The target is an RNase H type-1 domain-containing protein.

Target sequence: MCIQEAVKATLFADGGSRGNPGPAASGAVLFDEHGAVVETIGTYLGIATNNVAEWTALLEGLKAALTRGVDDIAIRMDSELVVKQLSGAYRVKHPGLIPLHAEAKTLLRKFAHVDVRHVPRKANAAADAVVNQVLDAQRDTSPSR

Starting minibinder sequence: QSEMAKIRRRLRRALRLAYRFNSPVTLRNGNLTVYARAENGRIVLVIIEFRSRAGTRTLRFTRERDWRAFLAQ

Computed backbone of the complex, before any changes:
């Protein structure tokens, strides 16, 4: 039997859409227990809502954490709605979100400990930066180019 | 806008994030994946992967001069 210390990480996740629905992106940044970034993932989603983008960011971050062998995950998002839906305080009723919520629950069961908290937007700046970089790259109409 | 120009723009964004976080960064857009890894404030690896019907094409840069030359086009 091999006894190892629990691997701990904090996931900051954010999603955004320009138009809601509109061009959308997810951003996930995974921090180790020492506060260093160990992985950053951004994905362009095509046309989607803010909610779909936020849930997608969460899913991508959870998968990255599991691939890295994280046991104890802290999840931080600036969407009160998503946090309450994930905690069970709010029912997920939109057909487009039900599969994403179901997948998130499946992934969460694979962690030994889960801590989900809402944070102010300023505290989620890393994930927000990823979202904006993805959206800016897709638009590619900036006059500065 | 050429496909190469779109790829270069995404690489610039990935590099910016990698420098900022001193970490691996993956940016995905459909069939395009751009990966940049920073260590000790330097970019040590760039991978660009593009999937098509003909298969997956991969560009890999381990030297700064090479990914800078790619961006300069």
């Amino acid at each position: 039997m091999c006894i190892q210390e629990a691997v701990k990480a904090t996931l900051f996740a954010d999603g955004g859409s320009r138009g809601n629905p509109g061009p959308a992106a997810s951003g996930a940044v995974l921090f180790d227990e020492h506060g260093a970034v160990v992985e950053t993932i951004g994905t362009y989603l095509g046309i989607a809502t803010n909610n779909v983008a936020e849930w997608t960011a969460l899913l991508e971050g959870l998968k990255a954490a599991l691939t890295r062998g994280v046991d104890d995950i802290a999840i931080r998002m600036d969407s009160e709605l998503v946090v309450k839906q994930l905690s069970g305080a709010y029912r997920v009723k939109h057909p487009g979100l039900i599969p994403l919520h179901a997948e998130a629950k499946t992934l969460l069961r694979k962690f030994a400990h889960v801590d989900v908290r809402h944070v102010p937007r300023k505290a989620n700046a890393a994930a927000d930066a990823v979202v904006n970089q993805v959206l800016d790259a897709q638009r590619d109409t900036s006059p500065s180019r | 806008q050429s496909e190469m120009a779109k790829i270069r723009r995404r690489l610039r964004r990935a590099l910016r994030l990698a420098y900022r976080f001193n970490s691996p960064v993956t940016l995905r857009n459909g069939n395009l994946t751009v990966y940049a890894r920073a260590e000790n404030g330097r970019i040590v690896l760039v991978i660009i992967e593009f999937r098509s019907r003909a298969g997956t094409r991969t560009l890999r840069f381990t030297r700064e001069r090479d990914w800078r030359a790619f961006l300069a086009q």

All structures and binding outcomes described here come from computation, not measurement.

Problem: Each trial alters the template, meaning the best design so far, initially the starting minibinder. What does p.Arg9Lys + p.Arg10Val, in its first helix, do?

Solution: Predicted affinity rises, and this variant becomes the template. Binder Arg9 gives up a salt bridge with target Asp140, and Arg10 a hydrogen bond to target Gln138. Their replacements only brush the target, Lys9 at Ala137, Arg139 and Asp140, and Val10 at Ala137. These sparser contacts do not explain the gain.

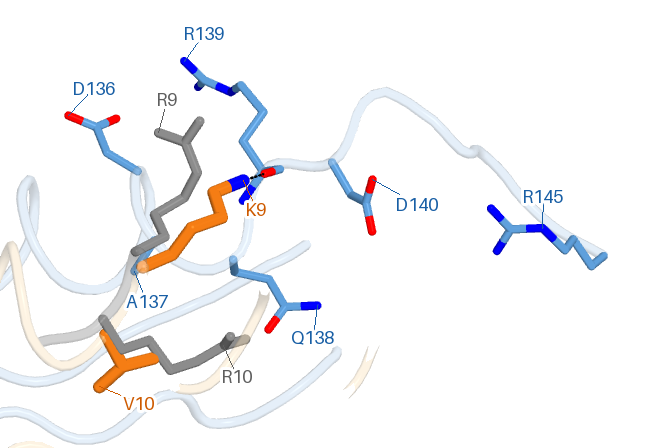
Close-up of p.Arg9Lys + p.Arg10Val near target Ala137, Gln138, Arg139 and Asp140, with old side chains gray, new ones orange and target residues blue. These views use one predicted model apiece and draw its polar contacts as dashes; only those that persist from model to model count as bonds in the text.

Problem: How does the template respond to p.Arg20Trp + p.Ser23Met, in the first helix and the following loop?

Solution: The modelled interface deteriorates sharply. In the template, Arg20 grazes target Ala125 and Ala129, while Ser23 rests against target Val37. The variant cannot be placed reliably on the target, so its contacts are unknown. Crowding by the bulky hydrophobic replacements is one possibility.

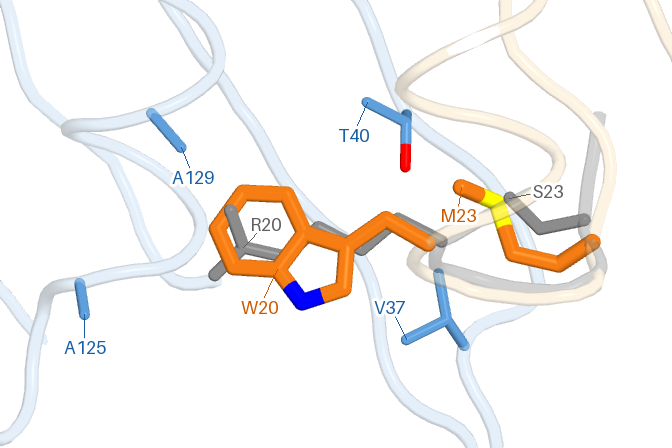
The substitutions p.Arg20Trp + p.Ser23Met, with target Val37, Thr40, Ala125 and Ala129.

Problem: What follows from p.Lys9Trp + p.Ser23Leu?

Solution: This variant is predicted to bind far worse. A large aromatic ring replaces binder Lys9, which lightly touches the target around Arg139, and leucine replaces the small loop serine beside target Val37. No dependable bound arrangement emerges. Enlarging binder residue 23 is common to this trial and the previous one, suggesting limited room, although neither tests it alone.

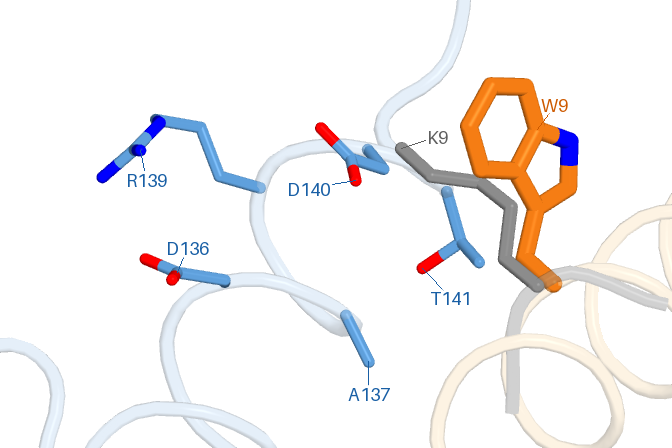
The p.Lys9Trp site, with target Asp136, Ala137, Arg139, Asp140 and Thr141.

Problem: Where the loop enters the binder's first strand, what is the effect of p.Ser23Glu + p.Pro24Val?

Solution: Predicted affinity falls steeply. Binder Glu23 still meets target Val37 and also reaches Val38. Binder Val24 keeps the backbone hydrogen bond with target Thr40 but lacks proline's packing against Val38. Placing a charge beside hydrophobic side chains may be costly, as may losing the rigid proline at the start of the strand.

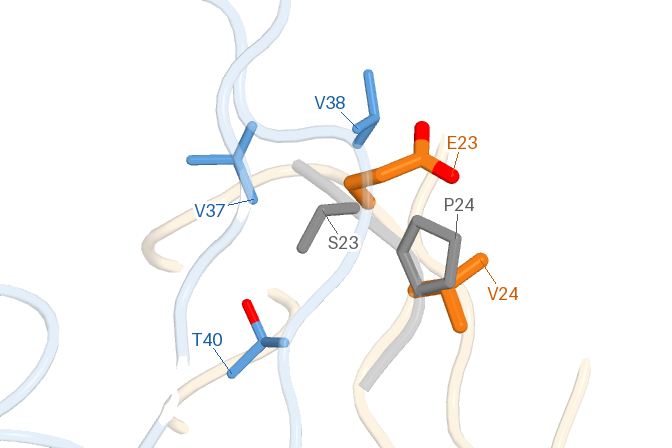
A view of p.Ser23Glu + p.Pro24Val beside target Val37, Val38 and Thr40.

Problem: How does p.Phe21Tyr + p.Leu27Val, spanning the first helix and first strand, fare?

Solution: The calculation strongly disfavors it. Binder Tyr21 retains phenylalanine's contacts with target Val37, Thr40 and Ala126, and adds a hydrogen bond to the Ala126 backbone. Binder Leu27 lies against target Gly42, whereas the shorter valine only skims Gly42 and Val134. Looser packing over the glycine, or the cost of burying a hydroxyl group, could outweigh the added bond.

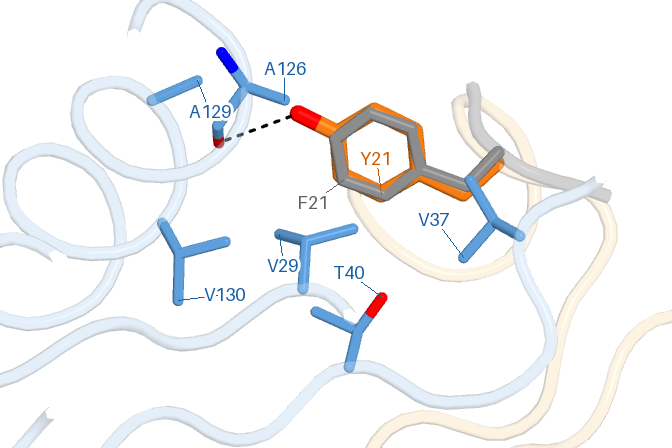
The substitution p.Phe21Tyr among target Val29, Val37, Thr40, Ala126 and Val130.

Problem: What happens when p.Val10Leu + p.Arg13Leu places two leucines on the first helix?

Solution: Predicted affinity is lower. Binder Leu10 finds no lasting partner, losing valine's slight touch on target Ala137. Binder Arg13 hydrogen-bonds to target Gln133 and lies along Gln133, Asp136 and Ala137; leucine packs against Gln133 and Val134 without that bond.

Elsewhere, binder Leu17 loses target Val130 and Gln133, and Phe21 loses target Ala126. Binder Ser23 gains contact with target Val38, and Arg28 a salt bridge with target Glu60, but these apparently cannot offset a less well seated helix.

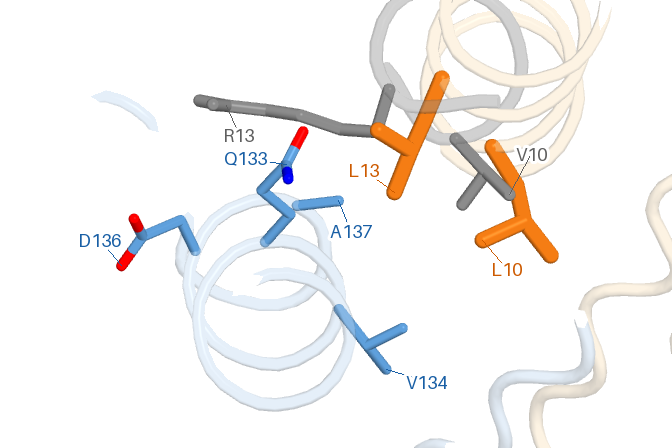
The pair p.Val10Leu + p.Arg13Leu, with target Gln133, Val134, Asp136 and Ala137.

Problem: What does p.Val25Ser + p.Thr26Asp do in the binder's first strand?

Solution: The design is predicted to bind much worse. Binder residue 25 trades packing against target Thr40 for a hydrogen bond to it. Binder Asp26 preserves the backbone bonds with target Thr40 and Gly42 but brings a negative charge close to target Glu39. Since the strand pairing survives, charge repulsion and lost nonpolar packing are both plausible causes.

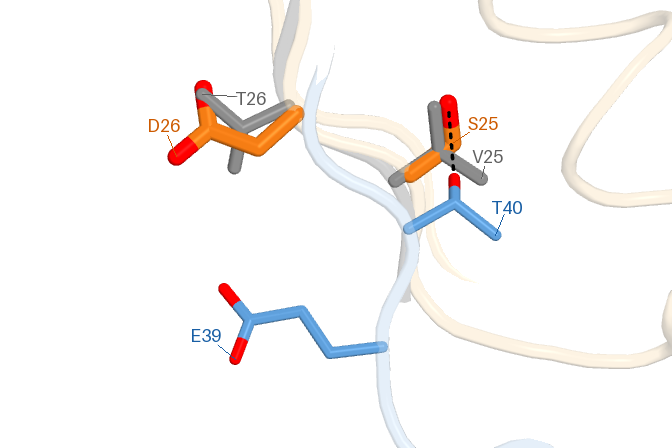
Close-up of p.Val25Ser + p.Thr26Asp with target Glu39 and Thr40.

Problem: Early in the first helix, how does p.Lys6Arg + p.Lys9Leu compare with the template?

Solution: Predicted affinity is about the same, and the template stays. Binder Lys6 just reaches target Gln138, while Arg6 settles against target Thr141. Binder Leu9 exchanges lysine's glancing contacts for packing with target Asp140 and Thr141. These extra contacts seem to bring no net benefit.

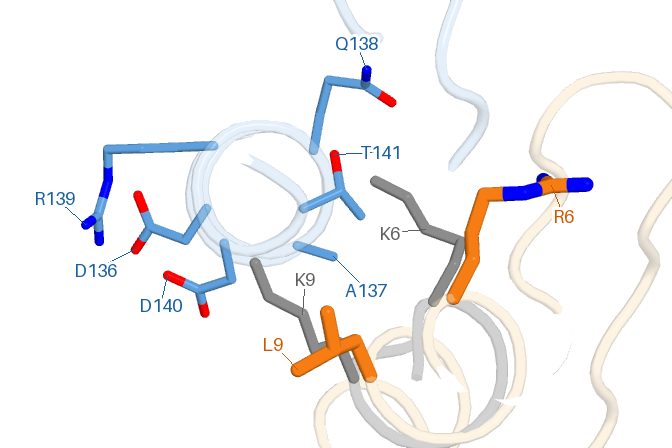
The substitutions p.Lys6Arg + p.Lys9Leu near target Gln138, Arg139, Asp140 and Thr141.

Problem: What comes of replacing two helix arginines through p.Arg13Ala + p.Arg20Pro?

Solution: The calculation shows no clear preference, so neither substitution is kept. Binder Ala13 still touches target Gln133 but loses arginine's hydrogen bond and its reach to target Asp136 and Ala137. Binder Pro20 has no persistent contact, where arginine had only marginal ones. Binder Arg16 now meets target Gln133, and Leu17 meets target Ala129, which may compensate.

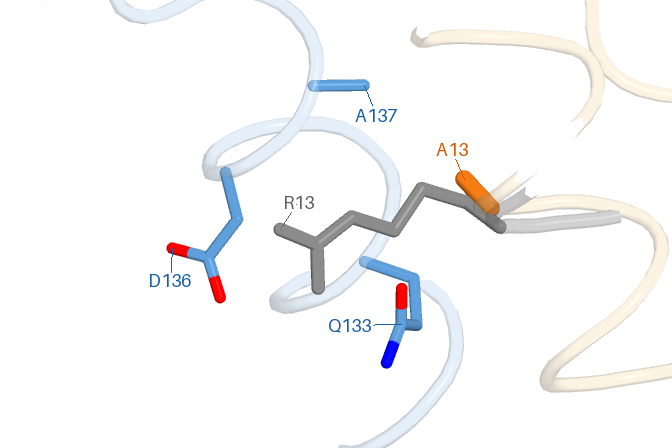
The p.Arg13Ala site, with target Gln133, Asp136 and Ala137.

Problem: What happens when p.Arg20Tyr + p.Leu27Trp adds aromatic side chains to the first helix and first strand?

Solution: Predicted affinity is far lower. Tyrosine replaces binder Arg20 near target Ala125 and Ala129, and tryptophan replaces the leucine covering target Gly42. The resulting complex is too uncertain for contacts to be assigned. A glycine leaves space for a partner's side chain, but perhaps too little here for a rigid double ring. The tyrosine could also contribute.

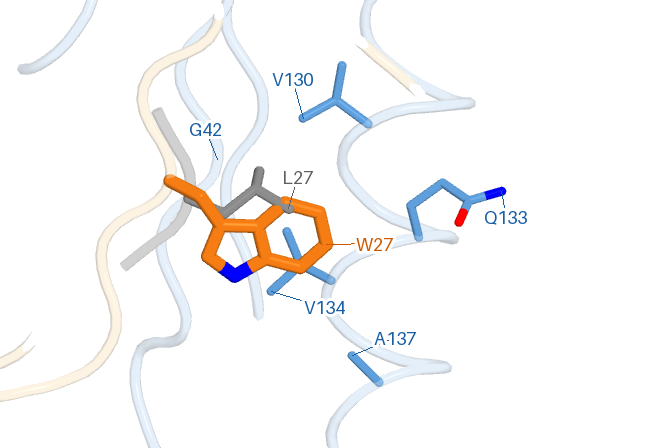
The substitution p.Leu27Trp, with target Gly42, Val130, Gln133, Val134 and Ala137.

Problem: How does the combination p.Lys9Arg + p.Arg13Ala fare?

Solution: The modelled interface improves, and this variant becomes the template. Where lysine made only light contact, binder Arg9 packs against target Ala137, Arg139 and Asp140 and hydrogen-bonds to the backbones of the first two. Binder Ala13 again keeps only its packing with target Gln133, and Ser23 gains a hydrogen bond to target Thr40.

Arginine's guanidinium group suits exposed backbone carbonyls, and a small neighbor one helical turn away may give it room. The trial does not separate the two contributions.

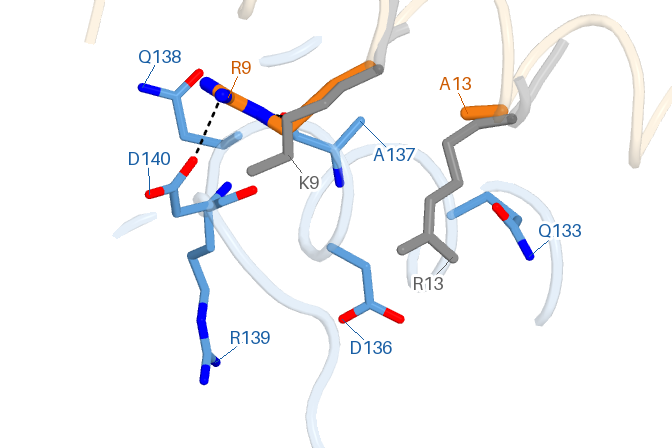
A view of p.Lys9Arg + p.Arg13Ala with target Gln133, Ala137, Arg139 and Asp140.

Problem: On this template, what is the effect of p.Ala13Leu + p.Phe21Val?

Solution: Predicted affinity falls. The ring of binder Phe21 spans target Val29, Val37, Thr40 and Ala126, whereas valine reaches only Val37. Binder Leu13 adds target Val134 to its Gln133 contact, but Leu17 loses target Val130 and Gln133, as in the earlier Leu13 variant. Binder Arg9 also loses its bond to target Arg139.

New contacts link binder Ser23 to target Val37 and Val38, and binder Arg28 to target Glu60. An underfilled hydrophobic patch or a displaced helix could outweigh them.

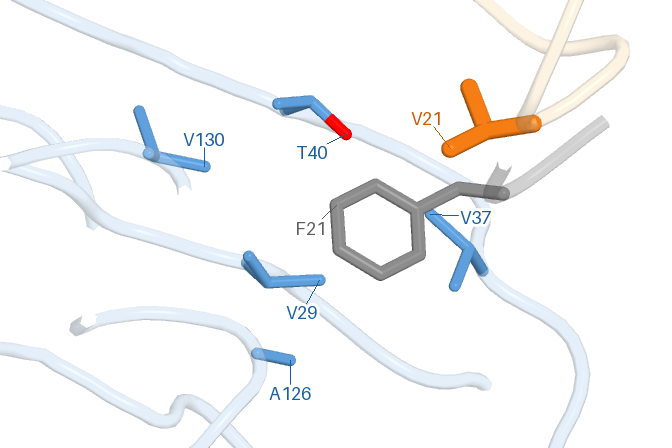
The p.Phe21Val site among target Val29, Val37, Thr40, Ala126 and Val130.

Problem: What does p.Phe50Leu + p.Trp67Arg do in the binder's third strand and second helix?

Solution: Predicted affinity is essentially unchanged, and the template is retained. Neither position holds a lasting contact with the target before or after substitution, which probably explains why exchanging two aromatic side chains matters so little.

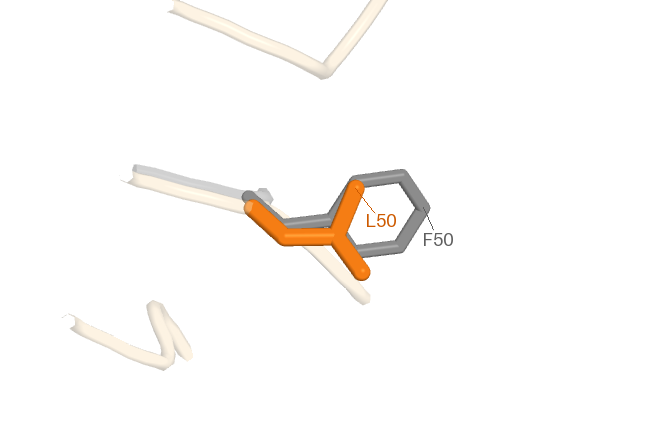
Close-up of p.Phe50Leu, with no target residue near enough to appear.

Problem: How does the template respond to p.Ala13Ile + p.Val25Asn?

Solution: The modelled interface deteriorates greatly. Binder Ile13 keeps target Gln133 and adds Ala137, while binder Asn25 hydrogen-bonds to target Thr40 instead of packing against it. Binder Arg28 gains a salt bridge with target Glu60, but binder Arg9 and Ser23 lose their respective hydrogen bonds to target Arg139 and Thr40.

Both polar replacements of binder Val25 accompany large losses, suggesting that this spot prefers nonpolar packing. The bulkier residue 13 may share responsibility.

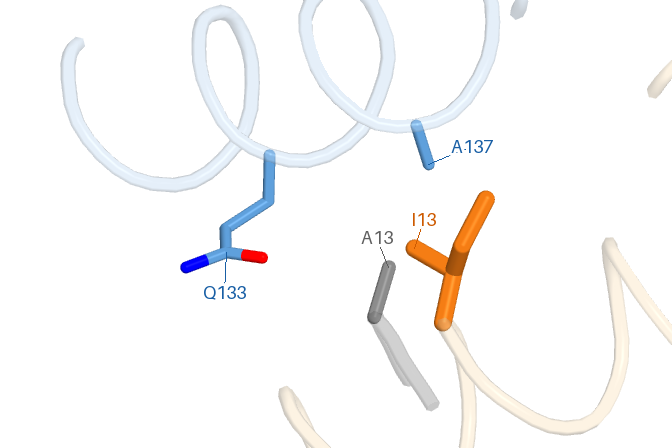
The substitution p.Ala13Ile beside target Gln133 and Ala137.

Problem: What follows from p.Val10Phe + p.Val46Ile, in the first helix and third strand?

Solution: The variant is predicted to bind about as well as the template, and is not carried forward. Binder Phe10 lies against target Val134, Ala137 and Gln138, where valine merely grazes Ala137. However, binder Arg9 loses its bond to the backbone of target Arg139, possibly cancelling the added packing. Binder residue 46 has no sustained target contact in either form.

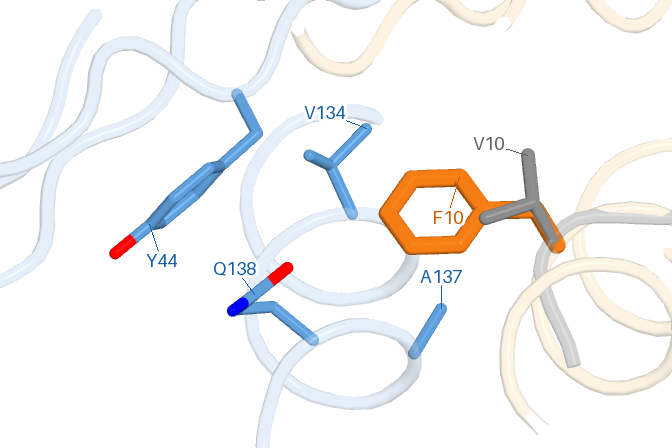
A view of p.Val10Phe with target Tyr44, Val134, Ala137 and Gln138.

Problem: In the first strand, what comes of p.Leu27Glu + p.Arg28Leu?

Solution: The pair is heavily disfavored by the calculation. Binder Glu27 only skims target Gly42, Gln133 and Val134, losing leucine's close fit over the glycine. Binder Leu28 preserves the backbone bonds with target Gly42 and Tyr44 and the packing against Thr43, while binder Ser23 loses its bond to target Thr40. A charge in a largely nonpolar site is a likely cause, though removing the arginine may also matter.

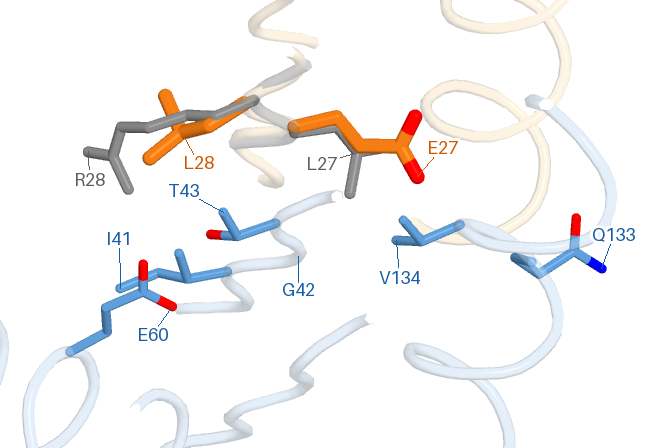
The pair p.Leu27Glu + p.Arg28Leu, with target Gly42, Thr43, Glu60, Gln133 and Val134.

The best design in the series is the template produced by p.Lys9Arg + p.Arg13Ala. It differs from the starting minibinder by p.Arg10Val + p.Arg13Ala, is predicted to bind far better, and has a confidently modelled interface.

Final sequence: QSEMAKIRRVLRAALRLAYRFNSPVTLRNGNLTVYARAENGRIVLVIIEFRSRAGTRTLRFTRERDWRAFLAQ

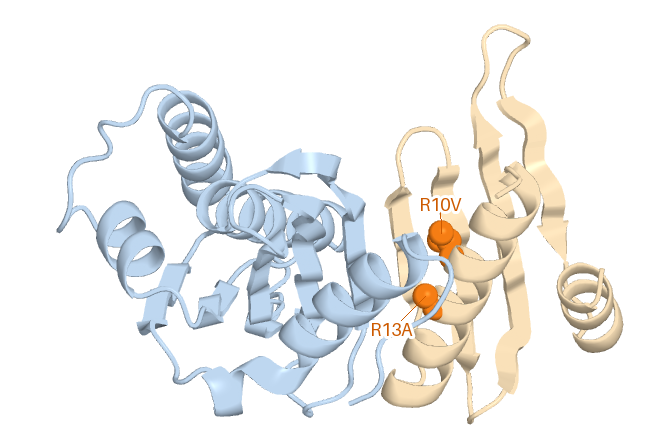
The whole final complex, with the target pale blue, the binder pale orange and the side chains changed by p.Arg10Val + p.Arg13Ala as orange spheres.

Against this target, the predictions favor a paired strand flanked by a closely fitting helix, although substitutions made in pairs leave individual preferences as inferences. In the strand, binder Pro24, Thr26 and Arg28 form backbone bonds with target Thr40, Gly42 and Tyr44. Nonpolar binder Val25 and Leu27 cover target Thr40 and Gly42, and binder Asn29 engages target Tyr44 and Gln138.

On the binder's helix, the predictions favor Arg9 bonding to the backbone of target Ala137 and Arg139, together with a small Ala13 facing target Gln133. Binder position 10 accommodates valine or phenylalanine. Binder Leu17 rests on target Val130 and Gln133, and the ring of binder Phe21 fills the patch around target Val37, with the binder's small Ser23 nearby.

The disfavored variants suggest avoiding larger residues at binder position 23, branched aliphatic ones at 13, polar ones at 25, acidic ones at 26 or 27, and replacement of Phe21, Pro24 or Leu27.